Substitutions in a minibinder against a DUF4325 domain protein

The target is a DUF4325 domain-containing protein from Hahella.

Target sequence: MNEIQPLNIAPEHNIDCQPMLYTLKGEFEKTVLLMRFSGTYGYGCKGNTDARYMTAMTHASIAFADPDALVFDFSKLTYEWGDAMAGVIAAGCERELETLVIAGEMAQEGLISLVDSEMMMEPSEVVFISLESANERLKHLLGAC

Starting binder sequence: QRRRSFSSPDFQEVMSRLREARDLYKETGDPEIFEEAAEELVDEGFNPRVVRYFIRNILARLQ

Structure prediction before any mutation:
Amino acid sequence: MNEIQPLNIAPEHNIDCQPMLYTLKGEFEKTVLLMRFSGTYGYGCKGNTDARYMTAMTHASIAFADPDALVFDFSKLTYEWGDAMAGVIAAGCERELETLVIAGEMAQEGLISLVDSEMMMEPSEVVFISLESANERLKHLLGAC
Amino acid sequence: QRRRSFSSPDFQEVMSRLREARDLYKETGDPEIFEEAAEELVDEGFNPRVVRYFIRNILARLQ
Repeated sequence: MNEIQPLNIAPEHNIDCQPMLYTLKGEFEKTVLLMRFSGTYGYGCKGNTDARYMTAMTHASIAFADPDALVFDFSKLTYEWGDAMAGVIAAGCERELETLVIAGEMAQEGLISLVDSEMMMEPSEVVFISLESANERLKHLLGAC
Repeated sequence: QRRRSFSSPDFQEVMSRLREARDLYKETGDPEIFEEAAEELVDEGFNPRVVRYFIRNILARLQ
């Protein structure tokens, strides 16, 4: 006899998620999904459950909002290292979403290293220190200048 | 072979395979290396849009 067990998909203490939406103004208006994650990402493989949660929330938010682009706001995230974060940042790639990352002081070095070595992307084209600079890159990528 | 998902371990496998392709491309200059890598990964059940996304980003960086 099979027992039905509750599924707990929300970690209670490591990572908080705040999905947000905004319009990028330009020649054409574009909708941007802004995924704010805050808290402490586990080091190395200890972050694998954090990454699973973050990926799931991002996929759900993409499905709900159907955006033109994706920005991760890690300005209040502590992240040192963990390969599973690459899967979080790549969550929009099945939809071919342009994706940028805002890195705070406690995540910037690790995210630059991750993007450079594990994702084989140019960090200066992906990782930014502010929403303003990320938006300038998005305007270029989306043709919304 | 059974269908593969883009969970964390499968993603790391894709990126490892694409890193090998990048290194071989840098060594040989053969433009077909990424096409062959993409075909292999797609035949193994990986999502072609995801594979092409990363190949495009890798090539853009190598230019």

All structures and outcomes here come from computed predictions, not from measurements of binding.

1. In the binder's third helix, Tyr53 rests against the target's Cys93 and Met121. Is Y53T worth pursuing? No, it is predicted to bind worse. Threonine keeps Cys93 but loses Met121, as does the binder's Asn57. A short side chain probably cannot span the two residues as the ring does. The starting design remains the current lead.

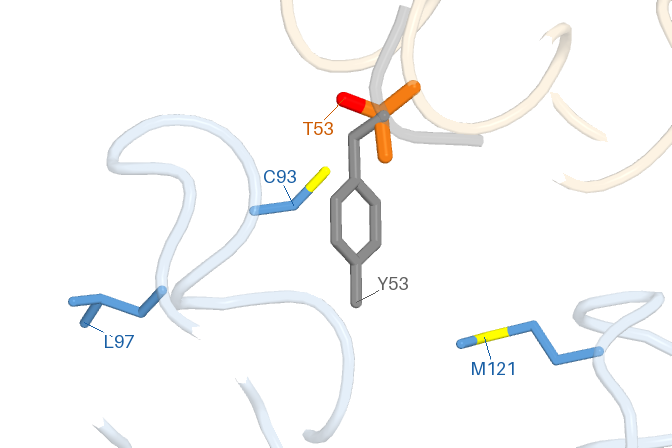
Y53T with target Cys93, Leu97 and Met121, showing the old side chain in gray, the new one in orange and the target's residues in blue. In every panel, a dashed line is a polar contact in that particular model; some don't hold up in repeat predictions, and the text doesn't count them.

2. The binder's Phe6 lies in a loop and has no consistent contact with the target. Could F6L boost affinity? No, predicted binding stays about level. Leucine only grazes the target's Cys93, apparently too lightly to matter, and is not kept.

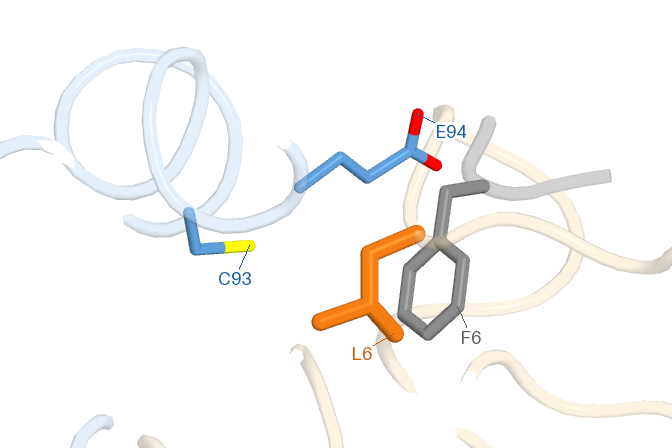
F6L with target Cys93 and Glu94.

3. The next design combines M15Q, F54Y, I58T and R61E. The binder's Met15, Phe54 and Ile58 lie against the target's Ala90, Met119 and Met120, while Arg61 forms salt bridges with target Asp116 and Glu122. Does the set hurt or help? It hurts predicted binding badly, leaving no reliable model of the complex. Polar groups on a hydrophobic patch and a glutamate facing acids are both plausible causes, but their effects cannot be separated.

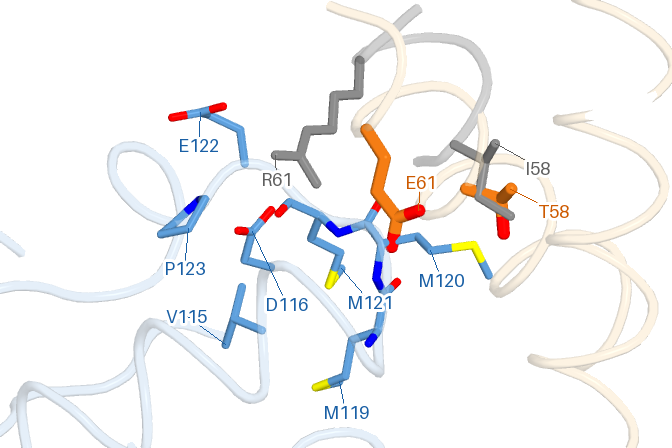
R61E and I58T, laid onto the earlier design's pose, with target Asp116 and Met119 through Glu122.

4. Val50, in the binder's third helix, touches the target's Cys93 and Glu94. Is V50A worth pursuing? Yes, it is predicted to bind better and becomes the current lead. Alanine keeps both contacts, and the binder's Arg49 now meets target Arg95 and Glu96, hydrogen bonding to the Arg95 backbone. The smaller side chain may let this part of the helix settle against the target's loop.

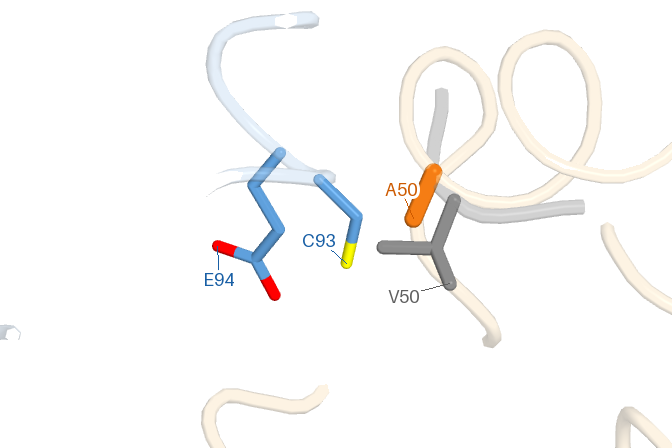
V50A with target Cys93 and Glu94.

5. Ser8, in the binder's first helix, makes no lasting contact with the target. Could S8T strengthen binding? No, the prediction is about the same. Threonine also stays clear of the target, so its extra methyl group seems to have nothing to offer. Serine stays.

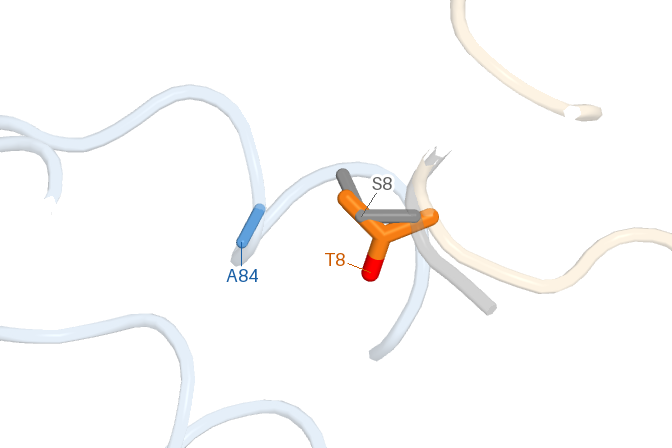
S8T with target Ala84.

6. The binder's Arg22 and Ile58 touch the target's Met120, its Asn47 touches Glu94, and its Asn57 touches Met121. Does combining R22W, N47R, N57I and I58L hurt or help? It hurts predicted binding severely, and no trustworthy pose emerges. Reshaping so much of the surface around the methionines may spoil the fit, although no single substitution can be blamed.

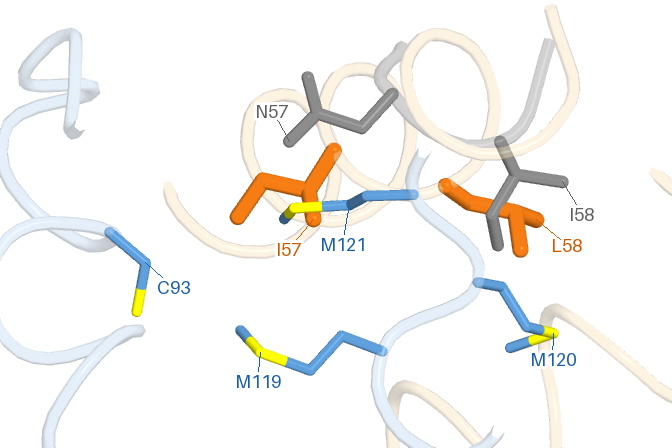
N57I and I58L, laid onto the earlier design's pose, with target Cys93, Met119, Met120 and Met121.

7. Arg61, late in the binder's third helix, pairs with the target's Asp116 and Glu122, hydrogen bonds to the backbone of Asp116 and Met121, and lies against Met121 and Glu122. Is R61N worth pursuing? No, it is predicted to bind far worse, with no dependable pose. Asparagine lacks arginine's charge and reach, and it is also a polar side chain with a weak preference for helices. This design cannot show which difference matters.

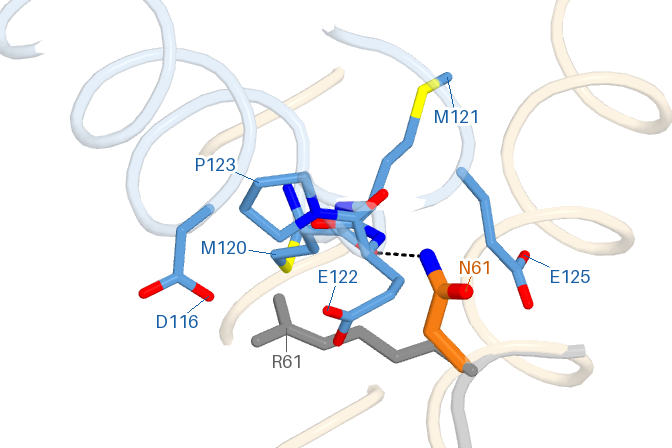
R61N with target Asp116, Met121 and Glu122.

8. In the current lead, the binder's Phe6 touches target Thr55, Ala56 and His59, and its Asn47 touches Glu94. Its Arg49 bonds to the target's Arg95 backbone and Glu96, and Arg61 retains its salt bridges. Could F6L, N47S, R49A and R61A together boost affinity? Yes, predicted binding improves, and all four are carried forward. Leu6 meets target Cys93, Ser47 meets Glu94, Ala49 meets Glu94 and Glu96, and Ala61 meets Met121 and Glu122. No one substitution earns the credit, but the lost salt bridges are evidently dispensable in this setting. Alanine may suit position 61 better than asparagine because it favors a helix and offers a small nonpolar surface.

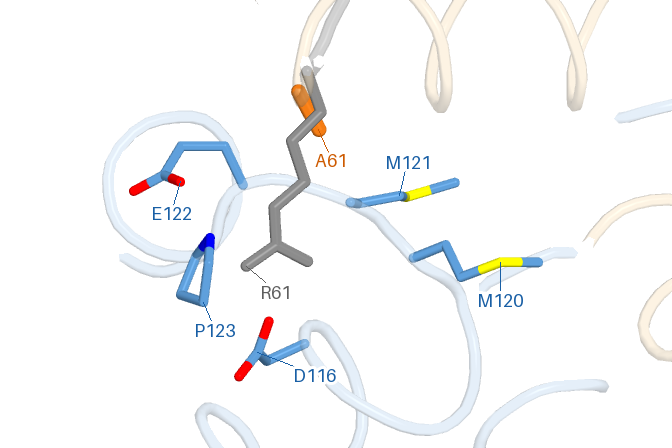
R61A with target Asp116, Met121 and Glu122.

9. Met15, in the binder's first helix, sits against the target's Met119. Does M15R hurt or help? It hurts predicted binding greatly, and the complex can no longer be modelled with confidence. A charged group is probably costly to bury against methionine. The earlier design containing polar Gln15 fits this reading, though it carried other substitutions too.

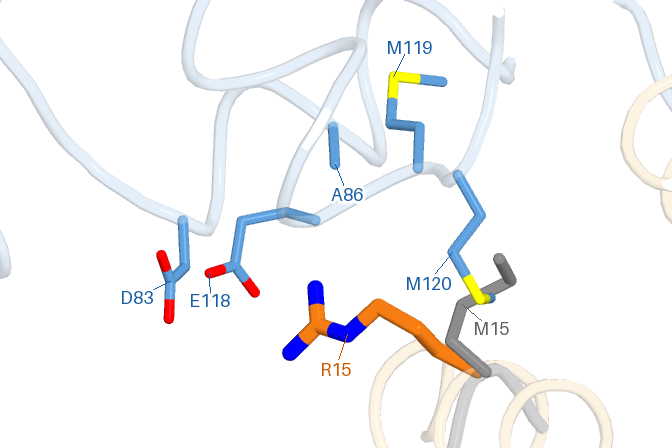
M15R with target Glu118, Met119 and Met120.

10. Ser47, in a binder loop, touches the target's Glu94. Is S47R worth pursuing? No, it is predicted to bind worse, so serine stays. Arginine keeps the contact and adds a salt bridge with Glu94, so the contacts do not explain the decline. One possibility is that an exposed charge pair gains too little to pay for restraining a long side chain.

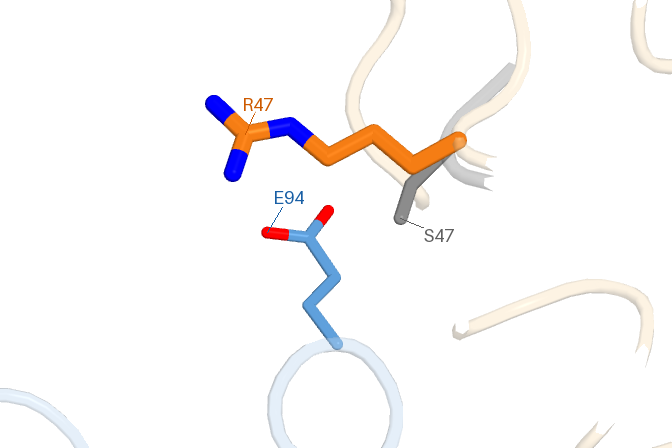
S47R with target Glu94.

11. The binder's Ala50 lies against the target's Cys93 and Glu94. Could A50R boost affinity? No, predicted binding falls sharply. Arginine keeps Cys93 and forms a salt bridge with Glu94, but the binder's Ser47 loses Glu94, and its Ala49 and Tyr53 lose Glu96. New contacts appear elsewhere, including a hydrogen bond from binder Gln12 to target Asp83. The bulky side chain seems to shift the binder away from its close fit along the loop.

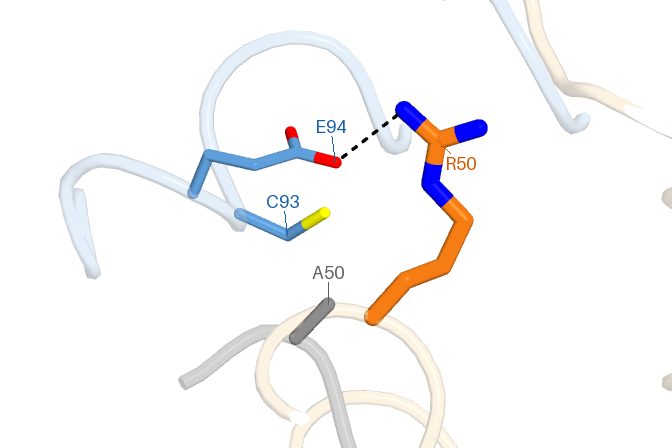
A50R with target Cys93 and Glu94.

12. Asn57, in the binder's third helix, rests on the target's Met121. Does N57Y hurt or help? It hurts predicted binding by a wide margin. Tyrosine keeps Met121 and hydrogen bonds to target Glu98, yet the binder's Tyr53 loses Met121 and its Ala61 loses Glu122. The new ring probably crowds out its neighbors, at a cost the hydrogen bond does not repay.

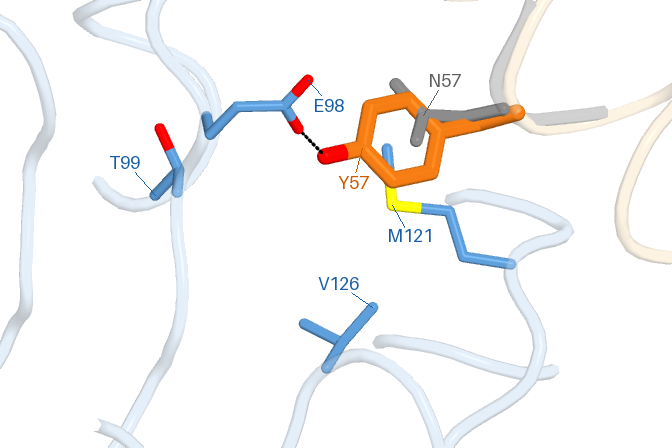
N57Y with target Glu98 and Met121.

13. In the binder's first helix, Asp10 has no regular target contact and Gln12 just brushes Asp83. In its third, Ile58 touches target Met120, and Ala61 touches Met121 and Glu122. Is a design with D10G, Q12G, I58V and A61R worth pursuing? No, it is predicted to bind worse. Arg61 recovers its salt bridges and backbone hydrogen bonds, Val58 keeps Met120, and neither glycine engages the target. The glycines may loosen the helix, or valine may fill its space less well, but the cause is not isolated.

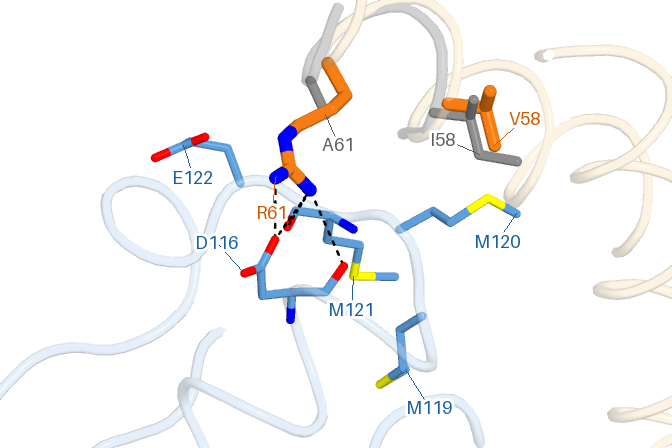
A61R and I58V with target Asp116, Met120, Met121 and Glu122.

14. Ala60, late in the binder's third helix, only skims the target's Glu125. Could A60R boost affinity? Yes, predicted binding improves, giving a new current lead. Arginine forms a salt bridge with target Glu98, though it also approaches the like-charged Arg137. The binder's Ser47 now hydrogen bonds to Glu94, and its Arg56 to the Glu96 backbone. Position 60 seems to have room for a long side chain that reaches an acid without crowding the hydrophobic center.

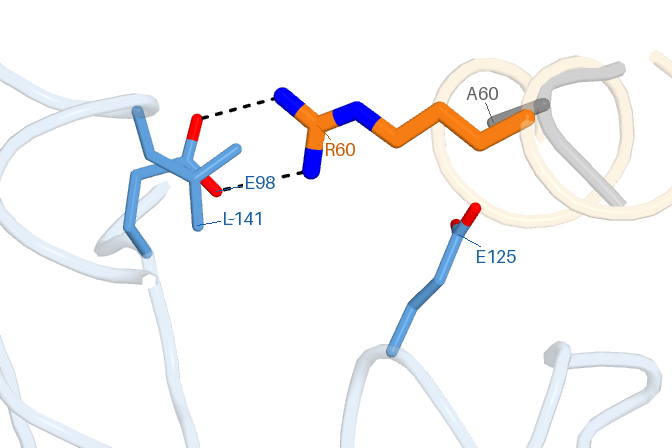
A60R with target Glu98, Glu125 and Leu141.

15. The binder's Asn57 still touches the target's Met121. Does N57P hurt or help? It hurts predicted binding heavily, and no credible pose remains. Proline lacks the backbone hydrogen that a helix needs for its regular bonding, so it probably distorts the helix that carries much of the interface.

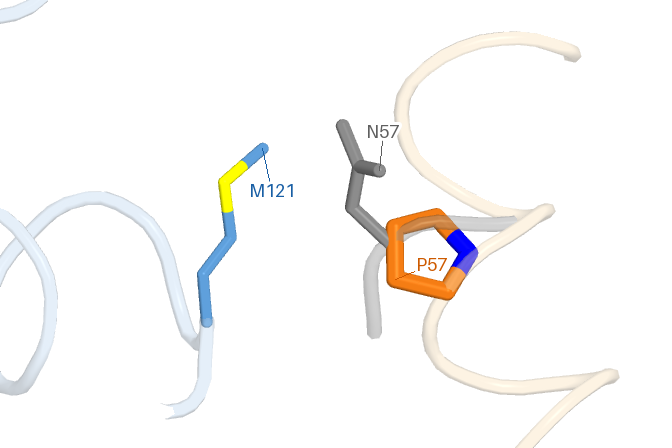
N57P with target Met121.

16. In the current lead, the binder's Ala50 touches the target's Cys93. Is the reversal A50V worth pursuing? Not for binding, which is predicted to be about unchanged, so alanine stays. Valine contacts both Cys93 and Glu94, while the binder's Leu6 takes up a contact with Cys93 and its Phe54 drops one. Alanine's earlier advantage seems to depend on the surrounding residues, with either small side chain fitting here.

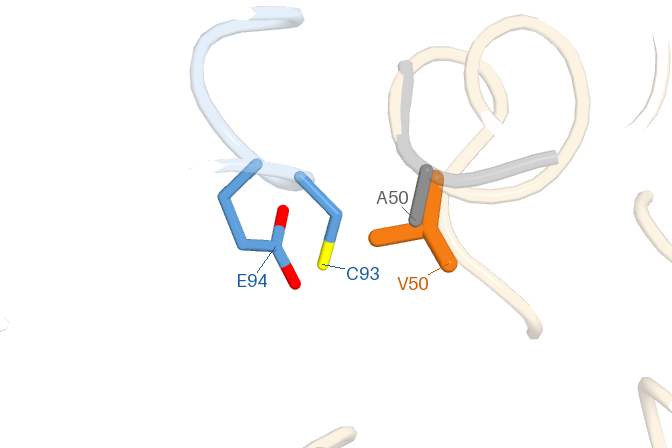
A50V with target Cys93 and Glu94.

17. Could N57D, again at the binder position that rests on the target's Met121, boost affinity? No, predicted binding drops steeply, and the pose becomes uncertain. Aspartate is nearly the size of asparagine, so charge is the likely problem beside a methionine on an acidic surface. With tyrosine and proline, this suggests a position sensitive to bulk, backbone shape and charge.

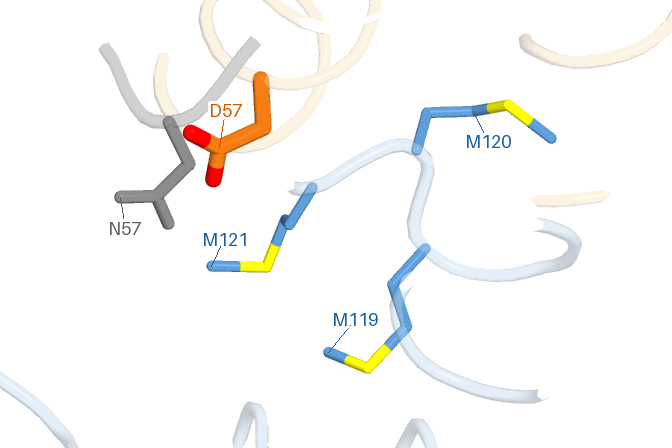
N57D with target Met119, Met120 and Met121.

18. The binder's Pro9 and Lys26 have no stable target contacts. Its Tyr53 spans target Cys93, Glu96 and Met121, and its Arg60 pairs with Glu98. Does combining P9D, K26R, Y53V and R60K hurt or help? It hurts predicted binding substantially. Asp9 and Arg26 stay clear of the target, Val53 loses Met121, and Lys60 loses the salt bridge while remaining near target Arg137. The hydrogen bonds from binder Ser47 and Arg56 also disappear. The loss at position 53 echoes Y53T, but the blame cannot be apportioned.

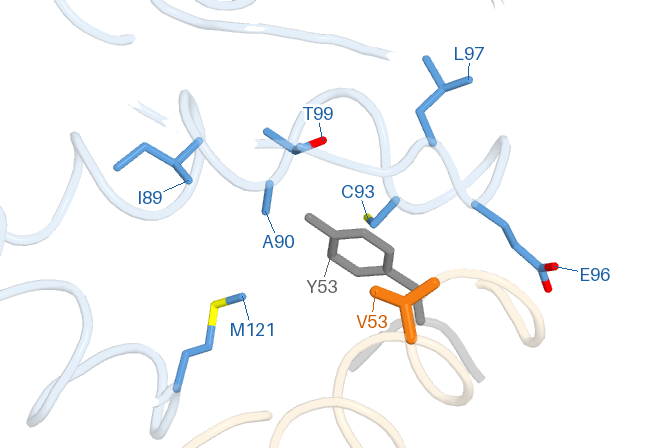
Y53V with target Cys93, Glu96 and Met121.

The best design overall is the one from step 14, which carries F6L, N47S, R49A, V50A, A60R and R61A. It has a confidently modelled interface and is predicted to bind far better than the starting design.

Final binder sequence: QRRRSLSSPDFQEVMSRLREARDLYKETGDPEIFEEAAEELVDEGFSPAAVRYFIRNILRALQ

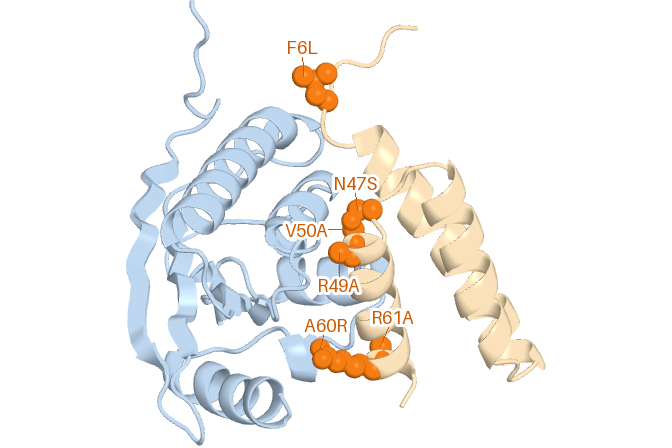
The final complex, with the target in pale blue, the binder in pale orange and side chains that differ from the start as orange spheres.

The predictions favor a binder that covers the target's Ala86, Ala90, Cys93 and Met119 through Met121 with nonpolar surface. The binder's Phe11, Met15, Phe54 and Ile58 supply it, along with Tyr53, whose ring reaches from Cys93 to Met121. Arg19 and Arg22 flank Met120. Of these, only positions 15 and 53 are tested alone, and they favor keeping methionine and tyrosine. Position 57 favors asparagine over every replacement tried.

Along the target's loop from Cys93 to Glu96, the predictions favor small binder residues: serine at 47, and alanine or valine at 50. Alanines at 49 and 61 also fit, though they are supported only as part of a group. Positive charge suits the binder's positions 52, 56 and 60, where arginines reach target Glu96 and Glu98, with direct evidence for position 60.

The predictions disfavor arginine at binder positions 15, 47 and 50, a shortened side chain at 53, tyrosine, proline or aspartate at 57, and asparagine at 61. A new salt bridge or hydrogen bond appears to be worthwhile only where the surrounding fit can accommodate it.